Researcher: A phenylalanine sits between a lysine and an arginine in a loop of pyridoxal kinase, and this nanobody meets all three.

The target sequence is MRKKQILLINDIAGYGKVATAAMLPILSYFGYPVYNLPTALVSNTLDYGKFRILETTDYIKDVFPIWKELGFHYDSIATGFIASERQAKLISAYCREQAANGTMIFVDPIMGDNGKLYNGVTPSTINSMREMLSVADLCFPNYTEACYLTDSEYKVDGVTREEGIELLKKLRTIGTKSALITSISIDGQSSVIGYSNSSGDYFCLPYNEIPIHFPGTGDIFSAILIGHLLDNESLTNSTQKAIDGVYRLIDLNKENEDKNRGIPLEQYLDIL

The starting nanobody is EVQLVESGGGLVQAGGSLRLSCVASGITFDSLLMAWYRQPPGNERDWVATIFAGRTYYADSVKGRFTVSRDNAKNTLYLQMNSLEPEDTATYYCWDNDYDIWGQGTLVTVSS

Modeller: That is target Phe51. Numbering is sequential along each chain, without an antibody scheme. All structures here are computed, and the verdicts reflect predicted interface quality, not measured affinity. The starting design is our first parent, the running best against which a variant is compared.

Researcher: In the binder's CDR2, Arg55 grazes target Leu46, while Tyr57 rests against Leu46, Gly49 and Phe51. What does Arg55→Phe + Tyr57→Asn do?

Modeller: It ranks far worse, and the model cannot place it reliably. Losing the tyrosine's surface or the arginine's charge could matter, but the two cannot be separated.

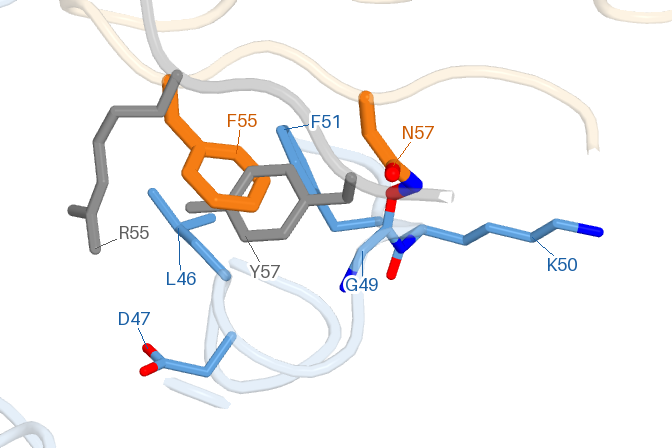
Arg55→Phe + Tyr57→Asn near target Leu46, Gly49 and Phe51, with old side chains gray, new ones orange and target residues blue. In every panel, a dashed line is a polar contact in that particular model; the discussion ignores those that don't recur across predictions.

Researcher: Binder Ala53, in CDR2, shares a backbone hydrogen bond with target Asn119, and CDR3 Asp100 forms a salt bridge with target Arg52. What about Ala53→Pro + Asp100→Leu?

Modeller: Predicted binding is greatly reduced, with no dependable placement. Proline lacks an amide hydrogen and restricts the backbone, which may disturb the CDR2 turn.

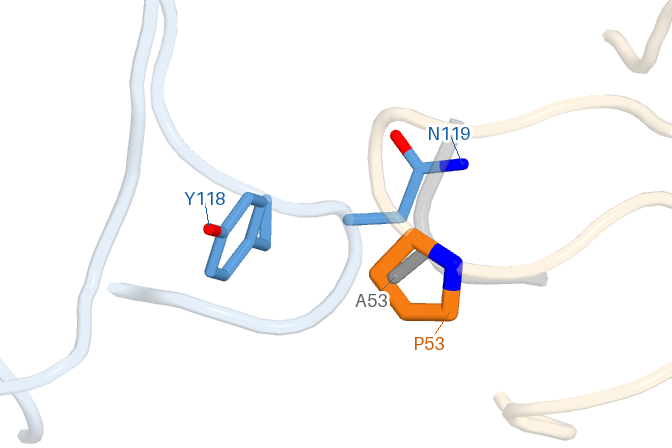
Ala53→Pro beside target Tyr118 and Asn119.

Researcher: Next is Leu33→Tyr + Thr50→Asp. CDR1 Leu33 touches target Phe51 and Ile53, while CDR2 Thr50 touches Phe51 and hydrogen-bonds to the Gly49 backbone.

Modeller: That pair is computed to be strongly unfavorable, and its geometry is uncertain. A bulky ring and a carboxylate beside Phe51 might bring crowding and a poorly solvated charge.

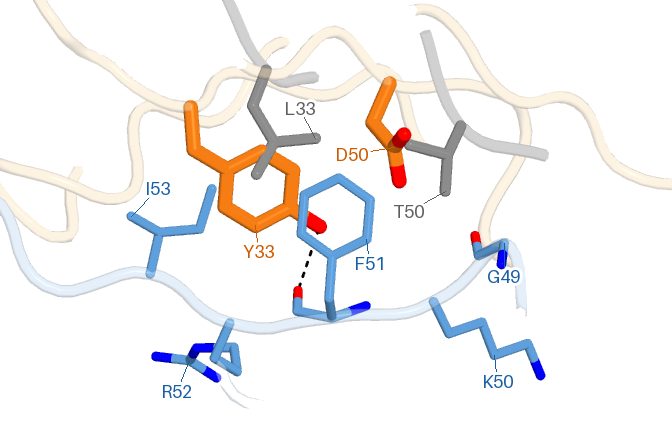
Leu33→Tyr + Thr50→Asp near target Gly49, Phe51 and Ile53.

Researcher: The binder's Phe52, in CDR2, lies against target Leu46, Phe51 and Ile53, sharing the first two with Tyr57. How does Phe52→Tyr + Tyr57→Gly fare?

Modeller: It is much less likely to bind, by the model, and no trustworthy complex emerges. The added hydroxyl may suit those nonpolar neighbors poorly, though glycine also strips away a side chain.

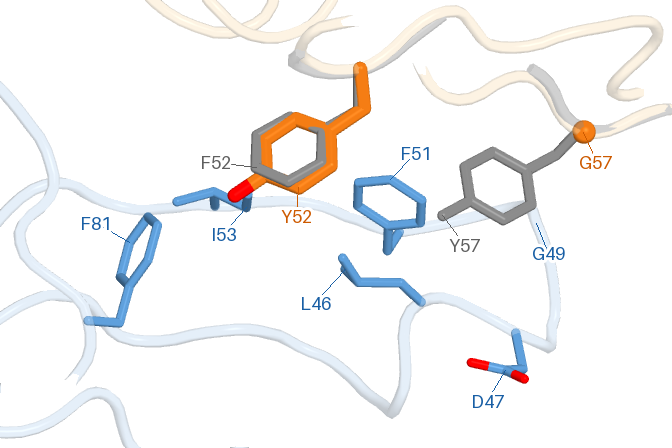
Phe52→Tyr + Tyr57→Gly, overlaid on the parent's pose, near target Leu46, Phe51 and Ile53.

Researcher: And Phe52→Met + Trp95→Asp? Besides that same phenylalanine, it replaces a CDR3 tryptophan lying against target Arg52.

Modeller: This is predicted to weaken binding sharply. The arrangement is unresolved, but I suspect that a possible charge pair with Arg52 cannot compensate for two lost aromatic surfaces.

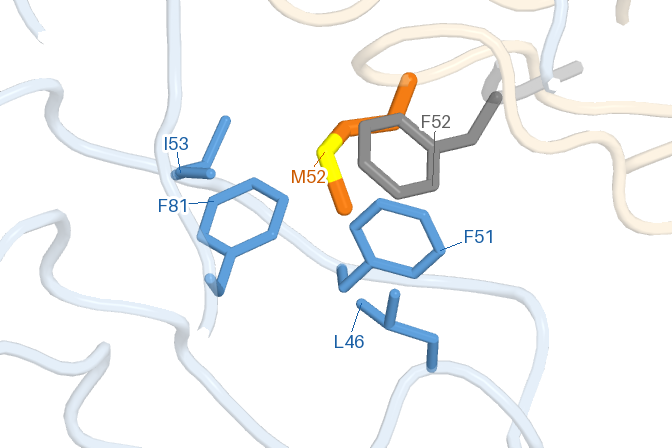
Phe52→Met among target Leu46, Phe51, Ile53 and Phe81.

Researcher: Phe52→Met + Arg55→Gly keeps the tryptophan, and changes the phenylalanine along with the arginine that brushes target Leu46.

Modeller: It ranks far worse, again without a credible pose. Flexible methionine may be a poor stand-in for the ring, although no variant changes Phe52 alone.

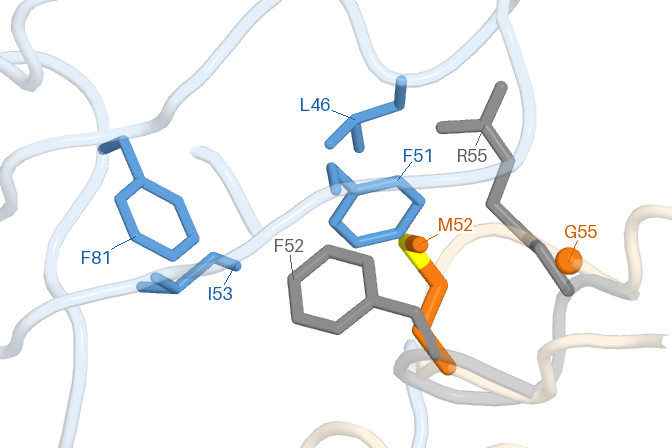
Phe52→Met + Arg55→Gly, overlaid on the parent's pose, near target Leu46, Phe51 and Phe81.

Researcher: What of Leu33→Ala + Ala53→Lys? The leucine touches target Phe51 and Ile53, and the alanine has the backbone bond to Asn119.

Modeller: Predicted binding is reduced. Ala33 retains Phe51 but not Ile53. Lys53 lies along target Phe81 and hydrogen-bonds to the backbone of Ala83, which binder Leu32 now touches too. These gains perhaps fail to offset the lost Asn119 and Ile53 contacts.

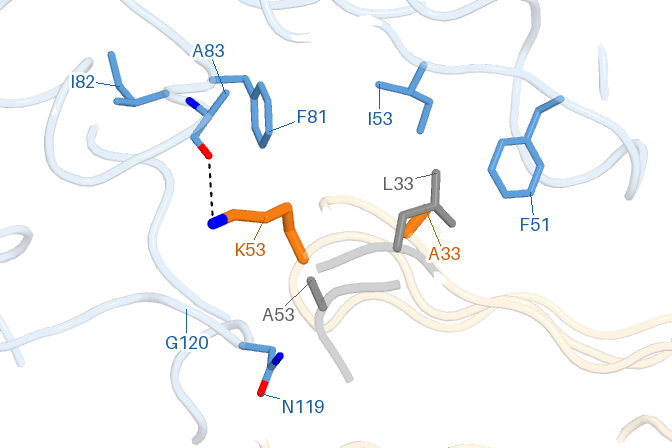
Leu33→Ala + Ala53→Lys near target Phe51, Phe81, Ala83 and Asn119.

Researcher: Leu33→Ala + Thr50→Ile trims the same leucine and replaces the threonine that touches target Phe51 and bonds to Gly49. What happens?

Modeller: The variant is much more likely to bind, by the model, and becomes the parent. Ile50 contacts target Leu46, Gly49 and Phe51, Ala33 keeps Phe51, and binder Leu32 settles against Ile53, Glu55 and Ala83. Some contacts go, including binder Ala53's bond to Asn119. Nonpolar packing around Phe51 plausibly outweighs the lost hydrogen bonds. Ala33 also appears in the previous variant, which points toward Ile50, though the two may cooperate.

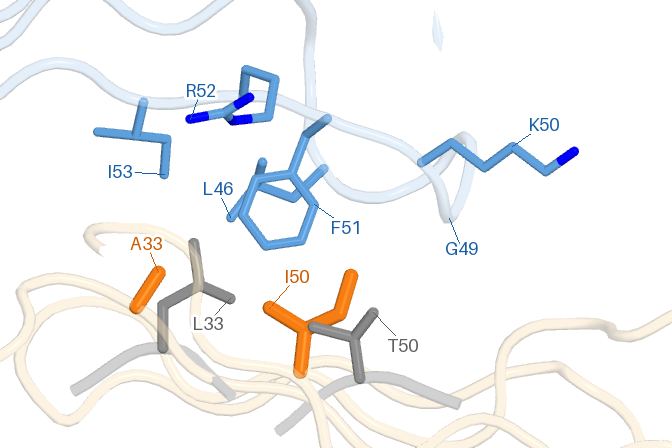
Leu33→Ala + Thr50→Ile near target Leu46, Gly49, Phe51 and Ile53.

Researcher: In this parent, binder Ala53 touches target Phe81. CDR3 Asn97 touches Phe51 and Ile53, and hydrogen-bonds to Arg52 and the Ile53 backbone. What about Ala53→Pro + Asn97→His?

Modeller: The change is computed to be highly unfavorable, leaving the docking uncertain. Histidine may not reproduce the compact amide's hydrogen bonds, and proline may strain CDR2.

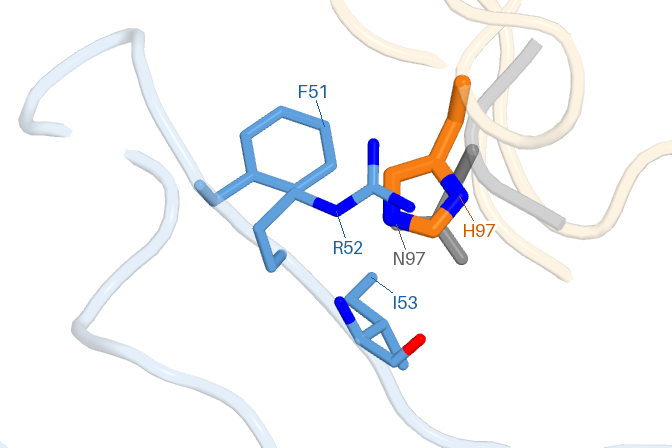
Asn97→His beside target Phe51, Arg52 and Ile53.

Researcher: Leu32→Ser + Ala53→Val alters the CDR1 leucine resting on target Ile53, Glu55 and Ala83, plus the alanine beside Phe81.

Modeller: It ranks worse than the parent. Val53 touches Phe81 and Ala83, but Ser32 only skims Ile53 and Glu55. The valine probably cannot make up for the leucine's lost coverage.

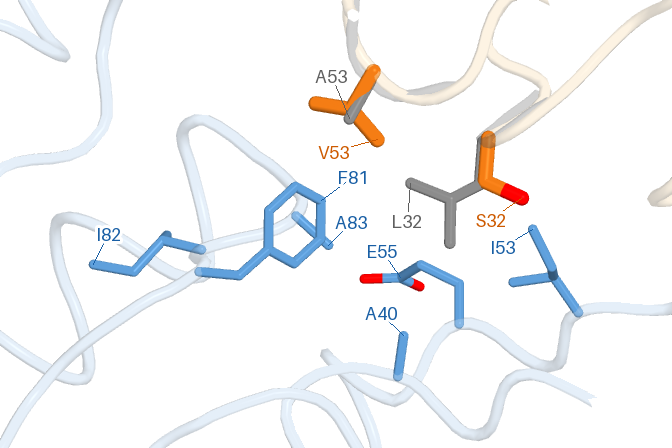
Leu32→Ser + Ala53→Val near target Ile53, Glu55, Phe81 and Ala83.

Researcher: With binder Ala53 against target Phe81, and Tyr57 now touching only Leu46, how does Ala53→Ile + Tyr57→Phe compare?

Modeller: Predicted binding is reduced. Both new residues keep those partners, but binder Arg55 leaves Phe81, and framework Arg70 loses a backbone hydrogen bond to target Asn119. Extra bulk at 53 may displace its neighbors.

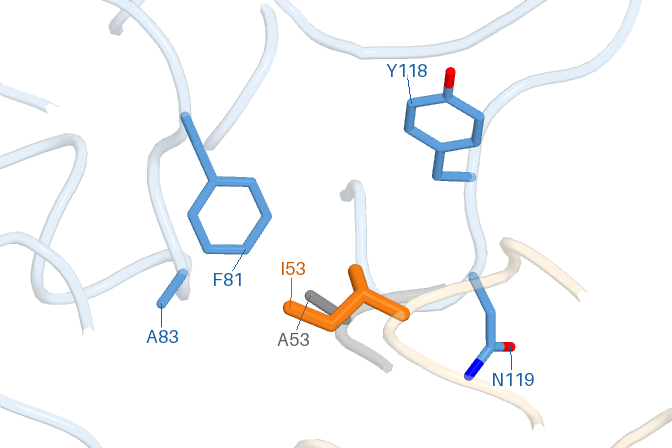
Ala53→Ile near target Phe81, Ala83 and Asn119.

Researcher: Then comes Ile50→Pro + Asn97→Thr. The isoleucine covers target Leu46, Gly49 and Phe51, and the asparagine bonds to Arg52 and Ile53.

Modeller: That is predicted to weaken binding severely, and no reliable structure results. Proline could distort the strand leading into CDR2, while threonine may be too short for the asparagine's bonds.

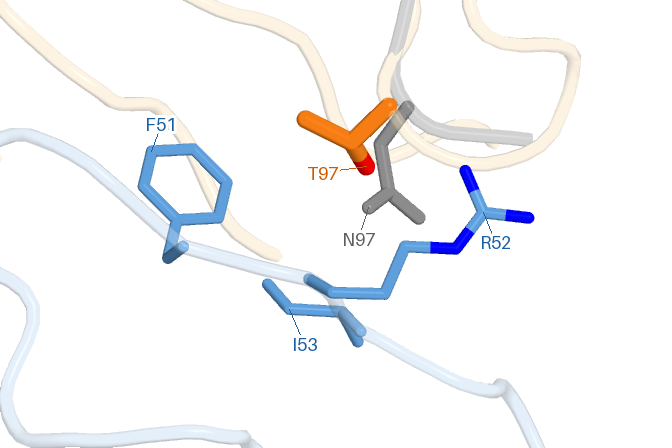
Asn97→Thr beside target Phe51, Arg52 and Ile53.

Researcher: CDR2 Gly54 has a backbone hydrogen bond with target Asn119, and Asp100 still pairs with Arg52. What does Gly54→Asp + Asp100→Glu give?

Modeller: It ranks far worse. Asp54 contacts target Tyr118 through Val121 but lacks glycine's bond, and Glu100 hardly reaches Arg52. The Asn119 bond from binder Arg70 gives way to one from Val68. A charged side chain in the turn may shift the loop, although glutamate's poor fit could also contribute.

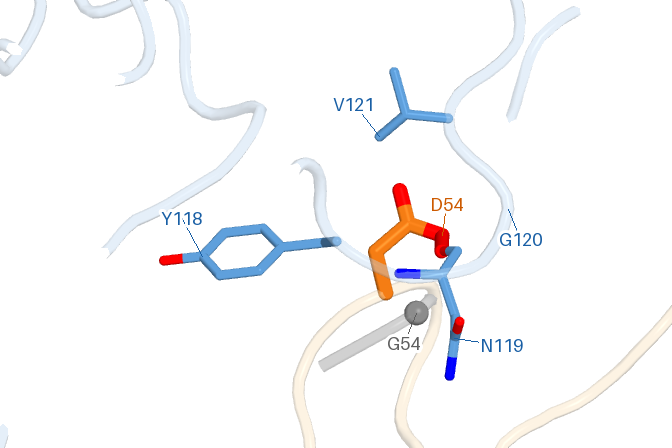
Gly54→Asp against target Tyr118, Asn119, Gly120 and Val121.

Researcher: Consider Leu32→Asn + Tyr57→Met, replacing the leucine on target Ile53, Glu55 and Ala83 and the tyrosine on Leu46.

Modeller: By the model, it is far less likely to bind. Met57 touches Leu46 and Asp47, but Asn32 has no stable partner. Binder Ile50 also loses Leu46, and Asn97 loses Phe51. As with serine, a polar residue at 32 seems to surrender useful packing.

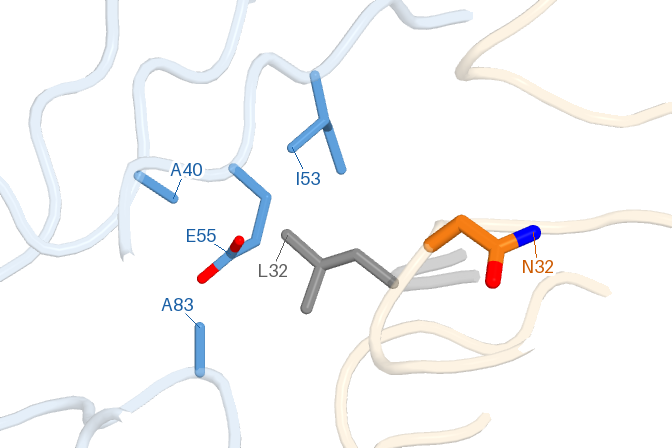
Leu32→Asn near target Ile53, Glu55 and Ala83.

Researcher: What about Tyr57→Pro + Asp100→Thr? The tyrosine touches target Leu46, and the aspartate makes the Arg52 salt bridge.

Modeller: Predicted binding is improved, and this becomes the parent. Pro57 meets Leu46 and Asp47, and Thr100 stays against Arg52 without a salt bridge. Binder Arg55 trades Phe81 and Tyr118 for Leu46 and a salt bridge with target Asp11. Binder Ala35 gains Phe51, while Gly54 loses its Asn119 bond. Proline may reshape CDR2 helpfully, but neither substitution is isolated.

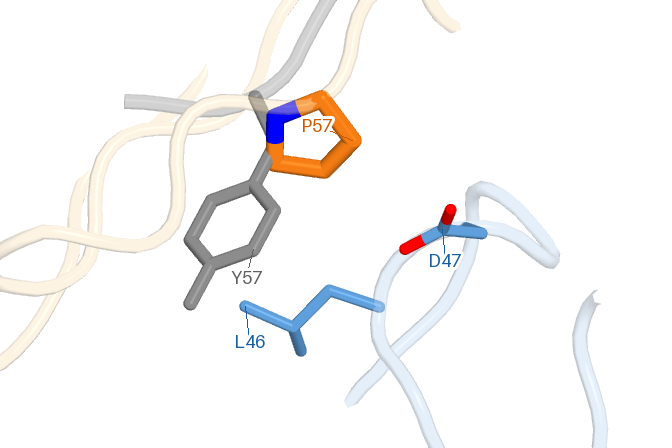
Tyr57→Pro beside target Leu46 and Asp47.

Researcher: And Leu32→Ile + Arg55→Val? That leucine still touches target Ile53, Glu55 and Ala83, while the arginine engages Asp11 and Leu46.

Modeller: The pair is computed to be unfavorable. Ile32 keeps Ile53 and Glu55 but misses Ala83, and Val55 merely brushes Phe81. Losing the salt bridge, the leucine's reach or both is the likely cost.

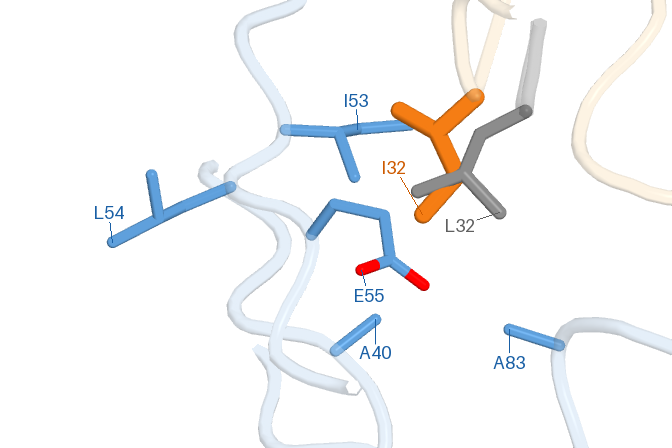
Leu32→Ile near target Ile53, Glu55 and Ala83.

Researcher: Which design is best overall?

Modeller: The one carrying Leu33→Ala + Thr50→Ile + Tyr57→Pro + Asp100→Thr. It ranks far better than the start, and its predicted interface is confident.

Its sequence is EVQLVESGGGLVQAGGSLRLSCVASGITFDSLAMAWYRQPPGNERDWVAIIFAGRTPYADSVKGRFTVSRDNAKNTLYLQMNSLEPEDTATYYCWDNDYTIWGQGTLVTVSS

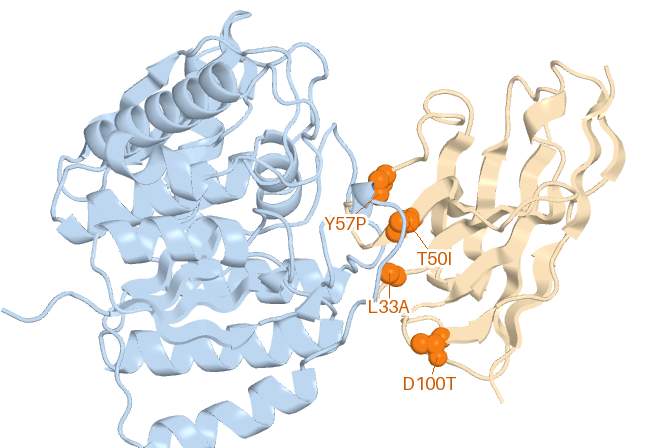
The final complex, with the target pale blue, the binder pale orange and side chains that differ from the start as orange spheres.

Researcher: What does this target want from a binder?

Modeller: The predictions favor nonpolar cover over target Leu46, Phe51 and Ile53, supplied by binder Ile50, Phe52 and Leu32, with small Ala33 alongside. At target Arg52, they favor Trp95's broad ring and Asn97's hydrogen bonds, while the salt bridge from position 100 appears dispensable. In CDR2, they favor small residues at 53 and 54, a compact proline at 57 and a long, positive Arg55 reaching target Asp11.

They argue against polar residues at 32, bulk at 33 or 53, proline at 50 or 53, and aspartate at 50, 54 or 95. Because substitutions come in pairs, each of these preferences remains an inference.